Mutating a minibinder against an SCP2 domain-containing protein

The target is an SCP2 domain-containing protein from Bacillales.

Target sequence: MIGMGRLLFELGERLQGKAHLQFITAGWERSIRIVVDDSPSQWQLTIAKGVASWDVWTEEQPADLIIRGAEKQMQMLFGGDELVYVLAKEKVHIAGPLRDQLKLDAILRLTCR

Starting binder: QELEDLEDLEEIIELFSETVFEFIAMALEIAAKGGEASKKELERLSAYWYKKLQFLRELLVKKMKKAKKKKK

Modelled complex:
């Protein structure tokens, strides 16, 4: 199993590699709380100024979106394979404003290899 | 209830407009680079854009049908 930190690092690298995605990330600064059902760890992914950063979540960090699901689904959701992403998306719960969910969906799909 | 339905419809229309503008901007940026990698990215972008527009259309249709049922 690849750790969540490595998974999110690689996502950030793919995001930086696609300059055209600046048009969907411009002015969109959001934090995403990632809750892994079968792990005690929670993560915070922050997308700001077209850059993805992450850390272990703490109660002091607010979140605009919350993603909850099994570790397997998180590997599929963030792993950069579009077919696998679509399957995982049906099995996770995503909470937050519709506009923000659609923006995150665009980022995750369009950063697929 | 009717105000929320109108706000929802306005939001969906705004999402259509945003989707169109974002697609055009991204497509032009990809096309300016050229090459085989740009072709693959344009195909991915086009497929995504098509799916997103279908989703928004279905959402709009649902909201319009809900509004018609309430008027009866």
């Amino acid at each position: 199993m690849i750790g969540m930190g490595r998974l999110l690092f690689e996502l950030g690298e793919r995001l930086q590699g696609k300059a055209h995605l600046q048009f969907i990330t411009a002015g969109w600064e959001r934090s995403i709380r990632i809750v892994v059902d079968d792990s005690p760890s929670q993560w915070q992914l922050t997308i700001a100024k077209g850059v993805a950063s992450w850390d272990v979540w703490t109660e002091e960090q607010p979140a605009d979106l919350i993603i909850r699901g099994a570790e397997k689904q998180m590997q599929m959701l963030f792993g950069g394979d579009e077919l696998v992403y679509v399957l995982a998306k049906e099995k996770v719960h995503i909470a937050g404003p519709l506009r923000d969910q659609l923006k995150l969906d665009a980022i995750l799909r369009l950063t697929c290899r | 209830q009717e105000l929320e339905d109108l706000e929802d419809l306005e939001e969906i229309i705004e999402l259509f407009s945003e989707t169109v503008f974002e697609f055009i901007a991204m497509a032009l940026e990809i096309a300016a680079k050229g090459g085989e990698a740009s072709k693959k990215e344009l195909e991915r972008l086009s497929a995504y854009w098509y799916k997103k527009l279908q989703f928004l259309r279905e959402l709009l249709v649902k909201k319009m049908k809900k509004a018609k049922k309430k008027k009866k």

Every structure and binding outcome here comes from computation, and nothing was measured.

Do R to K at position 44 and K to R at position 51 give this binder better affinity than the starting design has?

Prediction: No, about equal affinity. Binder K44 loses the salt bridge that R44 makes with target E82, while binder R51 gains one with that same glutamate, so the changes may offset each other. Both positions still place positive charge near target K18 or R109. The starting design stays.

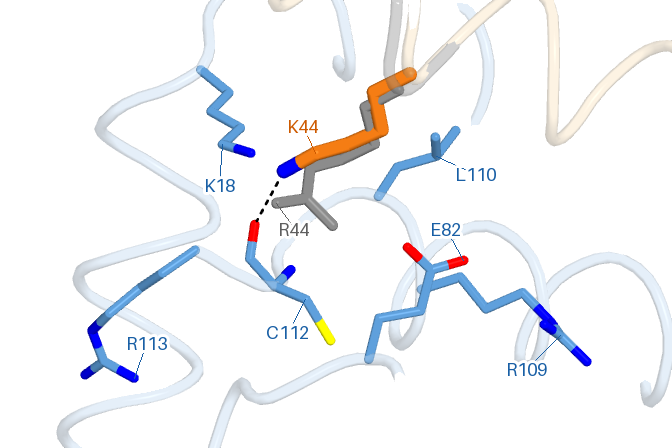
R to K at position 44 near target K18, E82 and L110, with the old side chain gray, the new one orange and target residues blue. Each close-up shows one of several predicted models, with close polar atoms joined by dashes; the discussion ignores those that don't recur across predictions.

What happens to binding when the binder carries E to N at position 18 and E to R at position 22?

Prediction: Binding probably deteriorates sharply. The original glutamates pair with target R99 and K103. Asparagine is neutral and arginine brings like charge, which may explain why the variant has no reliable placement on the target. It is dropped.

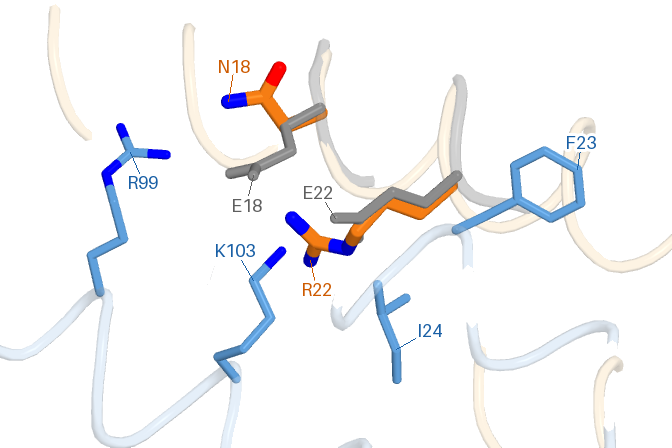
E to N at position 18 and E to R at position 22, laid onto the earlier pose near target R99 and K103.

Is this binder improved by E to A at position 18 and R to K at position 44?

Prediction: It appears not; binding worsens greatly. The model cannot settle on a pose. Alanine cannot form the salt bridge to target R99, and since K44 was tolerated alongside R51, losing binder E18 is the likelier cause. The starting design stays.

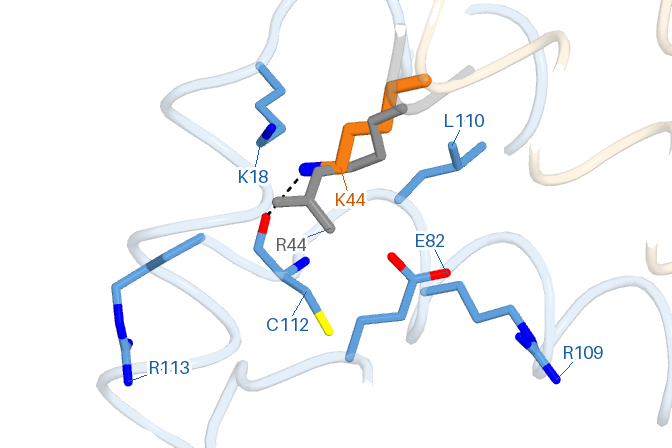
R to K at position 44, near target K18, E82 and C112.

Would the variant with L to D at position 15 and F to D at position 55 bind weaker than the best design so far, or stronger?

Prediction: Much weaker, most likely. Binder L15 and F55 both rest against target L102, and L15 also meets target R99. Short, charged aspartates are poor partners for a leucine, a plausible reason that no dependable pose emerges. Neither is kept.

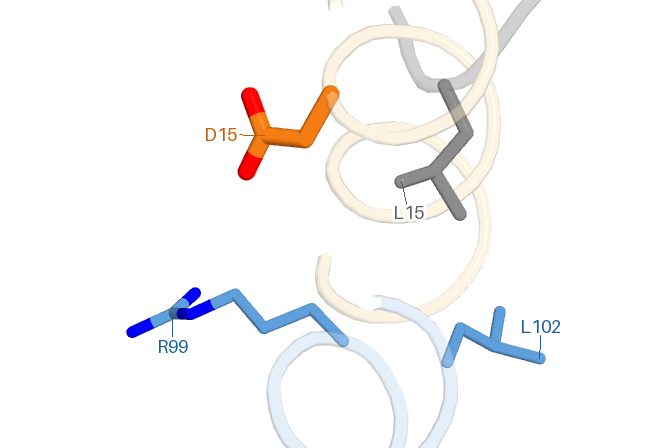
L to D at position 15, near target R99 and L102.

Do E to K at position 18, M to T at position 26 and E to P at position 41 give better affinity than the best design so far has?

Prediction: No, far poorer affinity. Originally, binder E18 and E41 pair with target R99 and K18, while M26 nestles among target H20, L21, F23, I24 and L110. The variant sits differently, with K18 against target L98, T26 against target L102 and P41 against target F23 and L110. Losing the charge pairs and the long methionine together may dislodge it, and it is discarded.

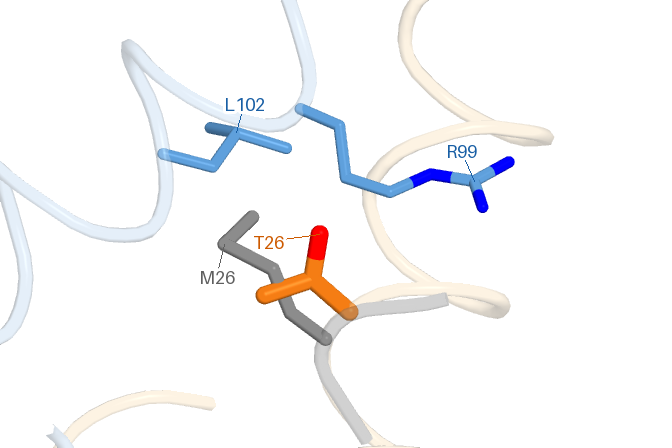
M to T at position 26 near target R99 and L102, with the old binder laid onto the new pose.

What happens to binding with I to W at position 30 and L to P at position 45?

Prediction: Binding probably deteriorates. Binder I30 lies against target H20, but W30 finds no lasting contact. P45 still reaches target L110, though proline tends to distort a helix, and binder M26 loses target H20 and L21. Either mutation could be responsible, and neither is kept.

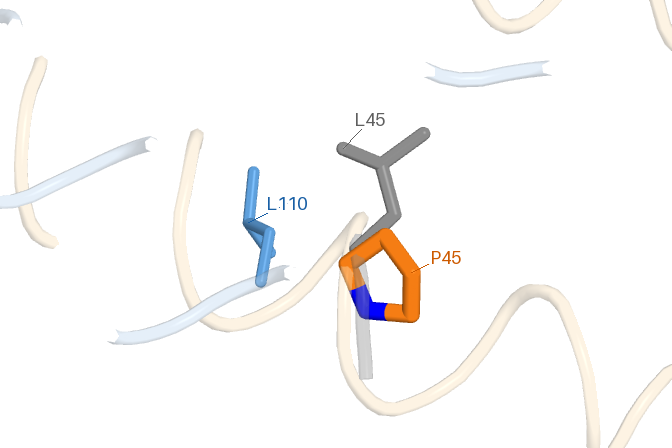
L to P at position 45, beside target L110.

Is this binder improved by E to Q at position 22 and F to A at position 55?

Prediction: It appears not; binding worsens greatly. Glutamine lacks the charge that pairs binder E22 with target K103, and alanine lacks the ring that covers target L102. Either loss might leave the pose as uncertain as it is here. The starting design stays.

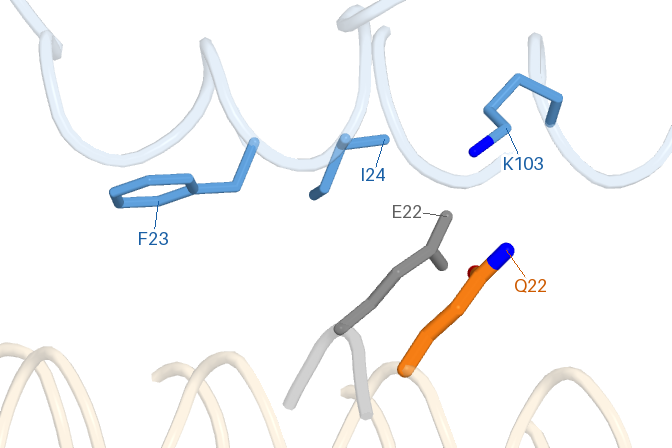
E to Q at position 22, near target F23, I24 and K103.

Would the variant with Q to N at position 1 and K to D at position 51 bind weaker than the best design so far, or stronger?

Prediction: Stronger, most likely. Binder K51 sits near the like charge of target R109, whereas D51 forms a salt bridge with it. Position 1 has no stable target contact in either form, so turning repulsion into attraction is the likely explanation. Both mutations enter the best design so far.

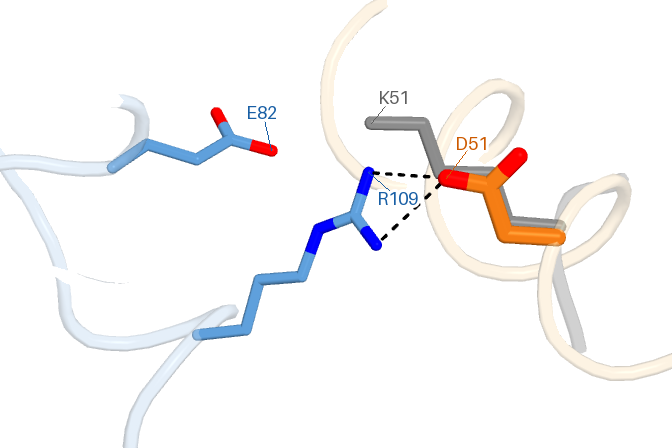
K to D at position 51, near target E82 and R109.

Do E to Q at position 11 and Y to E at position 48 give better affinity than the best design so far has?

Prediction: No, far poorer affinity. Binder E11 only grazes target R99, but Y48 lies across target A106, R109 and L110. Trading that broad ring for a charged side chain seems the larger loss, and the variant cannot be placed with confidence. It is dropped.

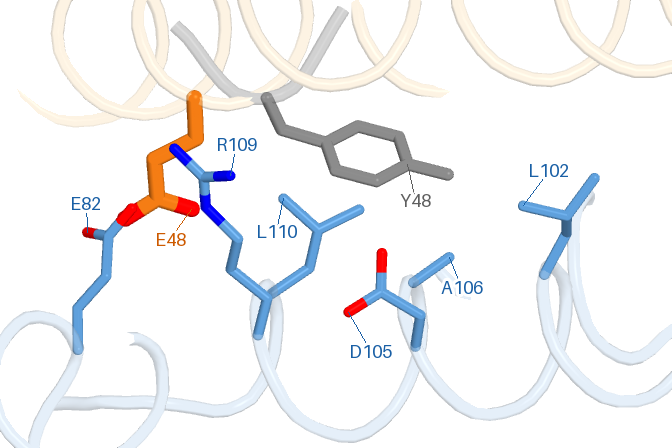
Y to E at position 48, laid onto the earlier pose near target A106, R109 and L110.

What happens to binding with L to F at position 15 and L to I at position 45?

Prediction: Binding probably deteriorates. Binder F15 keeps target R99 and L102 and adds K103, but I45 only brushes target L110, which leucine meets fully. Binder M26 also loses target L110, and F55 loses target L98 and L102. Shape therefore seems to matter even among hydrophobic residues. Neither mutation is kept.

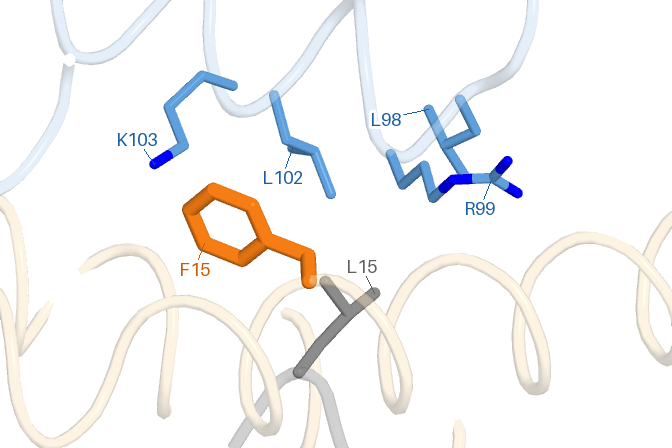
L to F at position 15, near target L98, R99, L102 and K103.

Is this binder improved by L to E at position 3, E to I at position 29 and R to Q at position 44?

Prediction: It appears so. Binder I29 keeps target H20 and F23 and adds A19, offering nonpolar surface in place of a charge. Q44 gives up the salt bridge to target E82, but escapes repulsion from target K18, still meets target L110 and hydrogen bonds to the backbone of target C112. Position 3 stays clear of the target. The credit cannot be divided, and all three are carried forward.

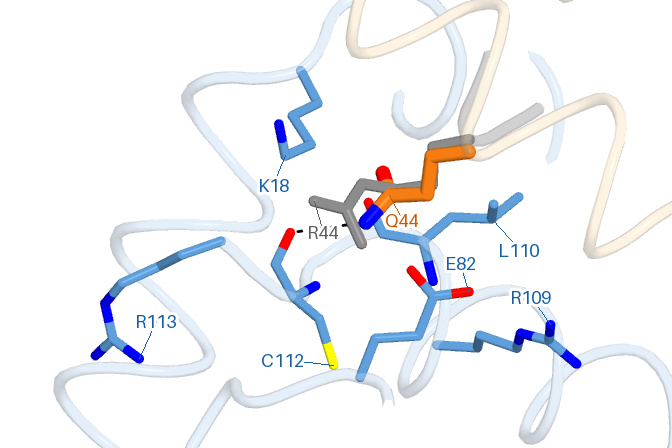
R to Q at position 44, near target K18, E82, L110 and C112.

Would the variant with A to G at position 25 and Y to W at position 48 bind weaker than the best design so far, or stronger?

Prediction: Stronger, most likely. Binder G25 has less contact with target F23 than alanine has, and W48 keeps target A106, R109 and L110 while losing D105. The larger ring may cover this patch better, though the contacts alone do not explain the gain. Both mutations are carried forward.

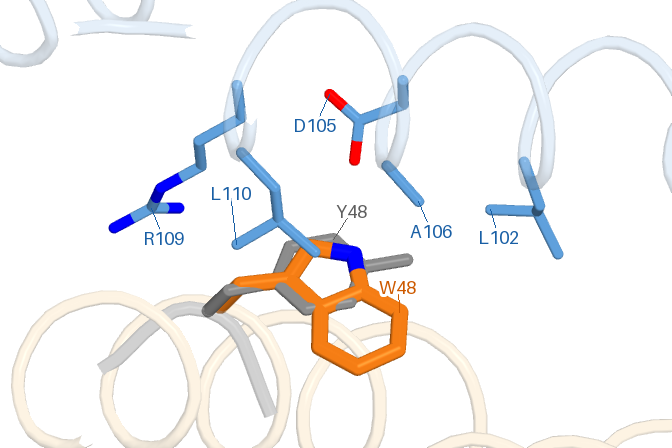
Y to W at position 48, near target D105, A106, R109 and L110.

Do I to V at position 12, E to D at position 22 and F to H at position 23 give better affinity than the best design so far has?

Prediction: No, poorer affinity. Binder D22 retains target I24 and the salt bridge to K103, and binder positions 12 and 23 make no lasting target contact before or after. Binder L45 loses target L110, perhaps through a shift in the helices, but the cause is unclear. The variant is discarded.

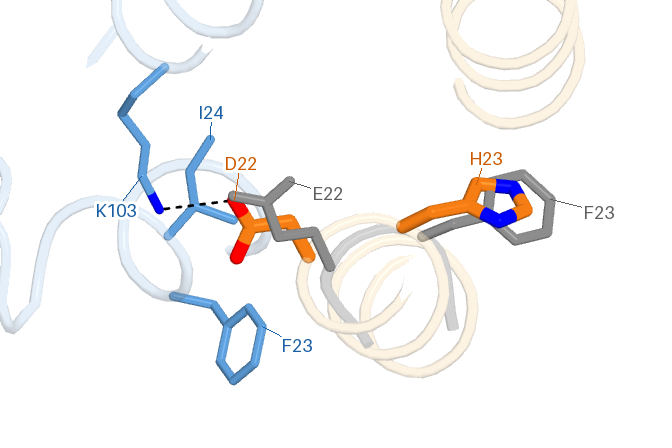
E to D at position 22 and F to H at position 23, near target F23, I24 and K103.

What happens to binding with I to T at position 30 and L to T at position 56?

Prediction: Binding probably deteriorates sharply. Binder T30 only skims target H20, and T56 loses the faint contact of L56 with target L102. These changes seem small for so large an effect, so the polar threonines may also unsettle the binder's own fold. Neither is kept.

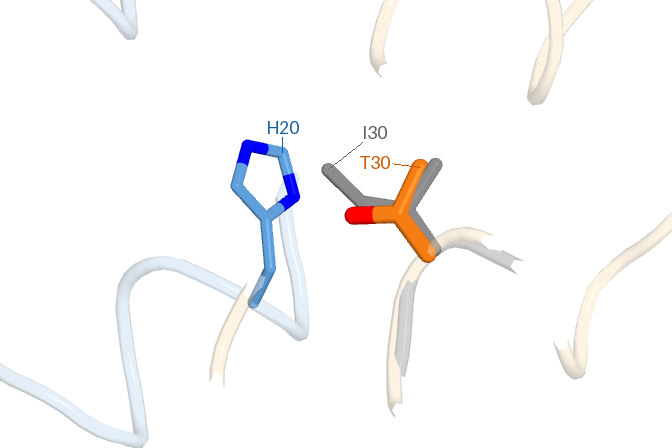
I to T at position 30, beside target H20.

Is this binder improved by K to T at position 52 and K to A at position 68?

Prediction: It appears not; little changes. Binder K52 leans on target L102, while T52 merely grazes target D105, and position 68 is off the interface. The lysine's contact seems dispensable. The best design so far is unchanged.

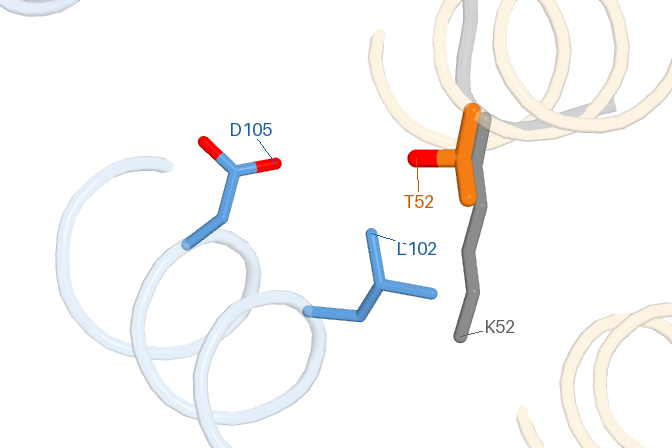
K to T at position 52, near target L102 and D105.

Would the variant with M to Y at position 26 and I to Y at position 30 bind weaker than the best design so far, or stronger?

Prediction: Much weaker, most likely. Binder M26 and I30 both sit against target H20. Y26 keeps target I24 and L110 but loses the histidine, and Y30 hardly reaches it. Rigid rings may fit poorly here, and nearby binder F21, E22 and I29 lose contacts too. The variant is dropped.

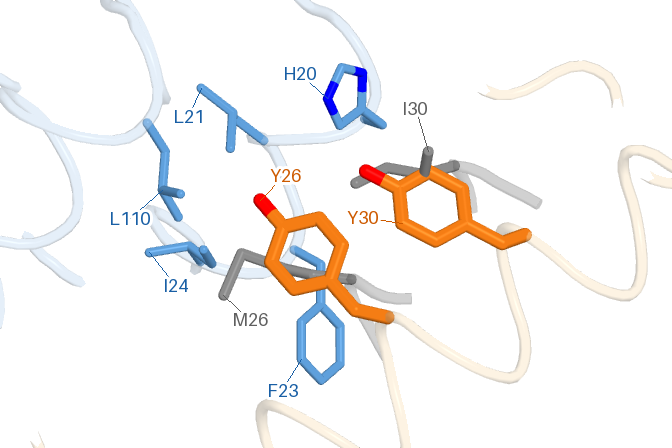
M to Y at position 26 and I to Y at position 30, near target H20, I24 and L110.

Do I to T at position 30, D to E at position 51 and L to I at position 59 give better affinity than the best design so far has?

Prediction: No, poorer affinity. Binder E51 preserves the salt bridge to target R109, and position 59 brushes target L98 either way. T30 again loosens the contact with target H20, making it the main suspect, although it is never tested alone. None is kept.

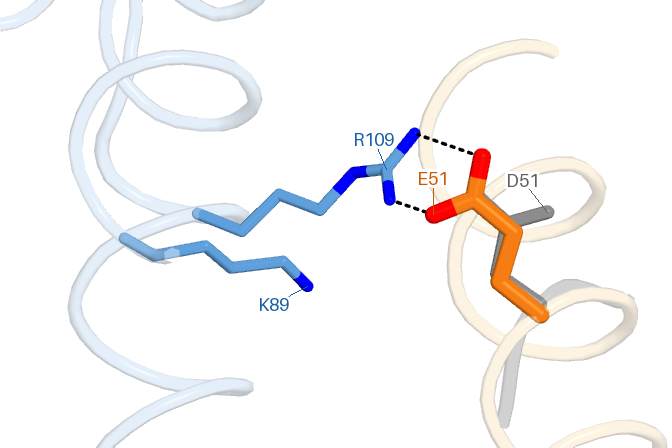
D to E at position 51, near target K89 and R109.

What happens to binding with E to D at position 18 and E to R at position 22?

Prediction: Binding probably deteriorates sharply. Binder D18 keeps its charge but loses the salt bridge to target R99, perhaps because it is too short. R22 hydrogen bonds to the backbone of target F23, but brings like charge to target K103 in place of a salt bridge. The variant is discarded.

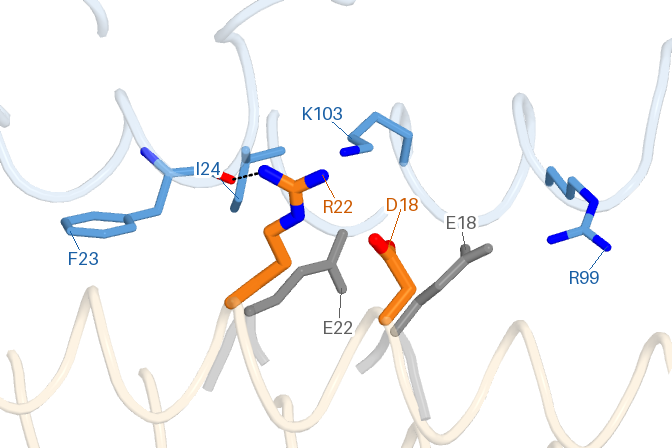
E to D at position 18 and E to R at position 22, near target F23, R99 and K103.

The best design overall carries N1, E3, G25, I29, Q44, W48 and D51. It is predicted to bind far better than the starting design, with a confidently modelled interface.

Final binder: NEEEDLEDLEEIIELFSETVFEFIGMALIIAAKGGEASKKELEQLSAWWYDKLQFLRELLVKKMKKAKKKKK

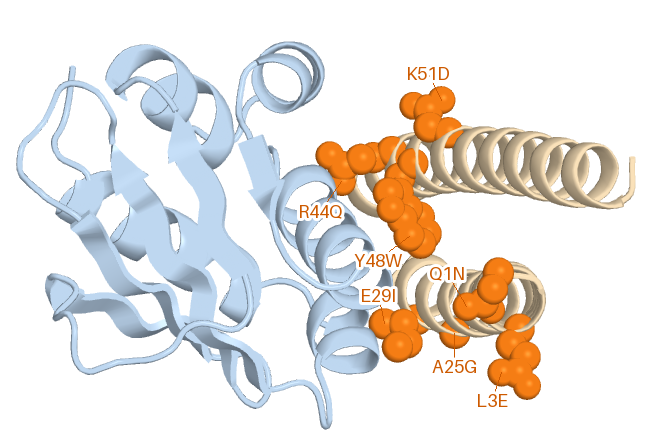
The final complex, with the target pale blue, the binder pale orange and side chains that differ from the start as orange spheres.

The predictions favor acidic binder residues facing the target's positive charges: E14 and E18 at R99, E22 at K103, E41 at K18 and D51 at R109. Every variant that replaces binder E18 or E22 fares worse, even with aspartate, though always alongside other mutations. Neutral Q44 appears to suit the spot beside target L110 and the C112 backbone.

They also favor well-fitted hydrophobic side chains: binder L15 and F55 at target L98 and L102, M26, I29 and I30 around target H20, L45 at target L110, and a large aromatic, W48, across target A106, R109 and L110. They disfavor positive charge facing target K103 or R109, acidic residues at binder positions 15, 48 and 55, proline in the contacting helix, and threonine or bulky rings at binder positions 26 and 30.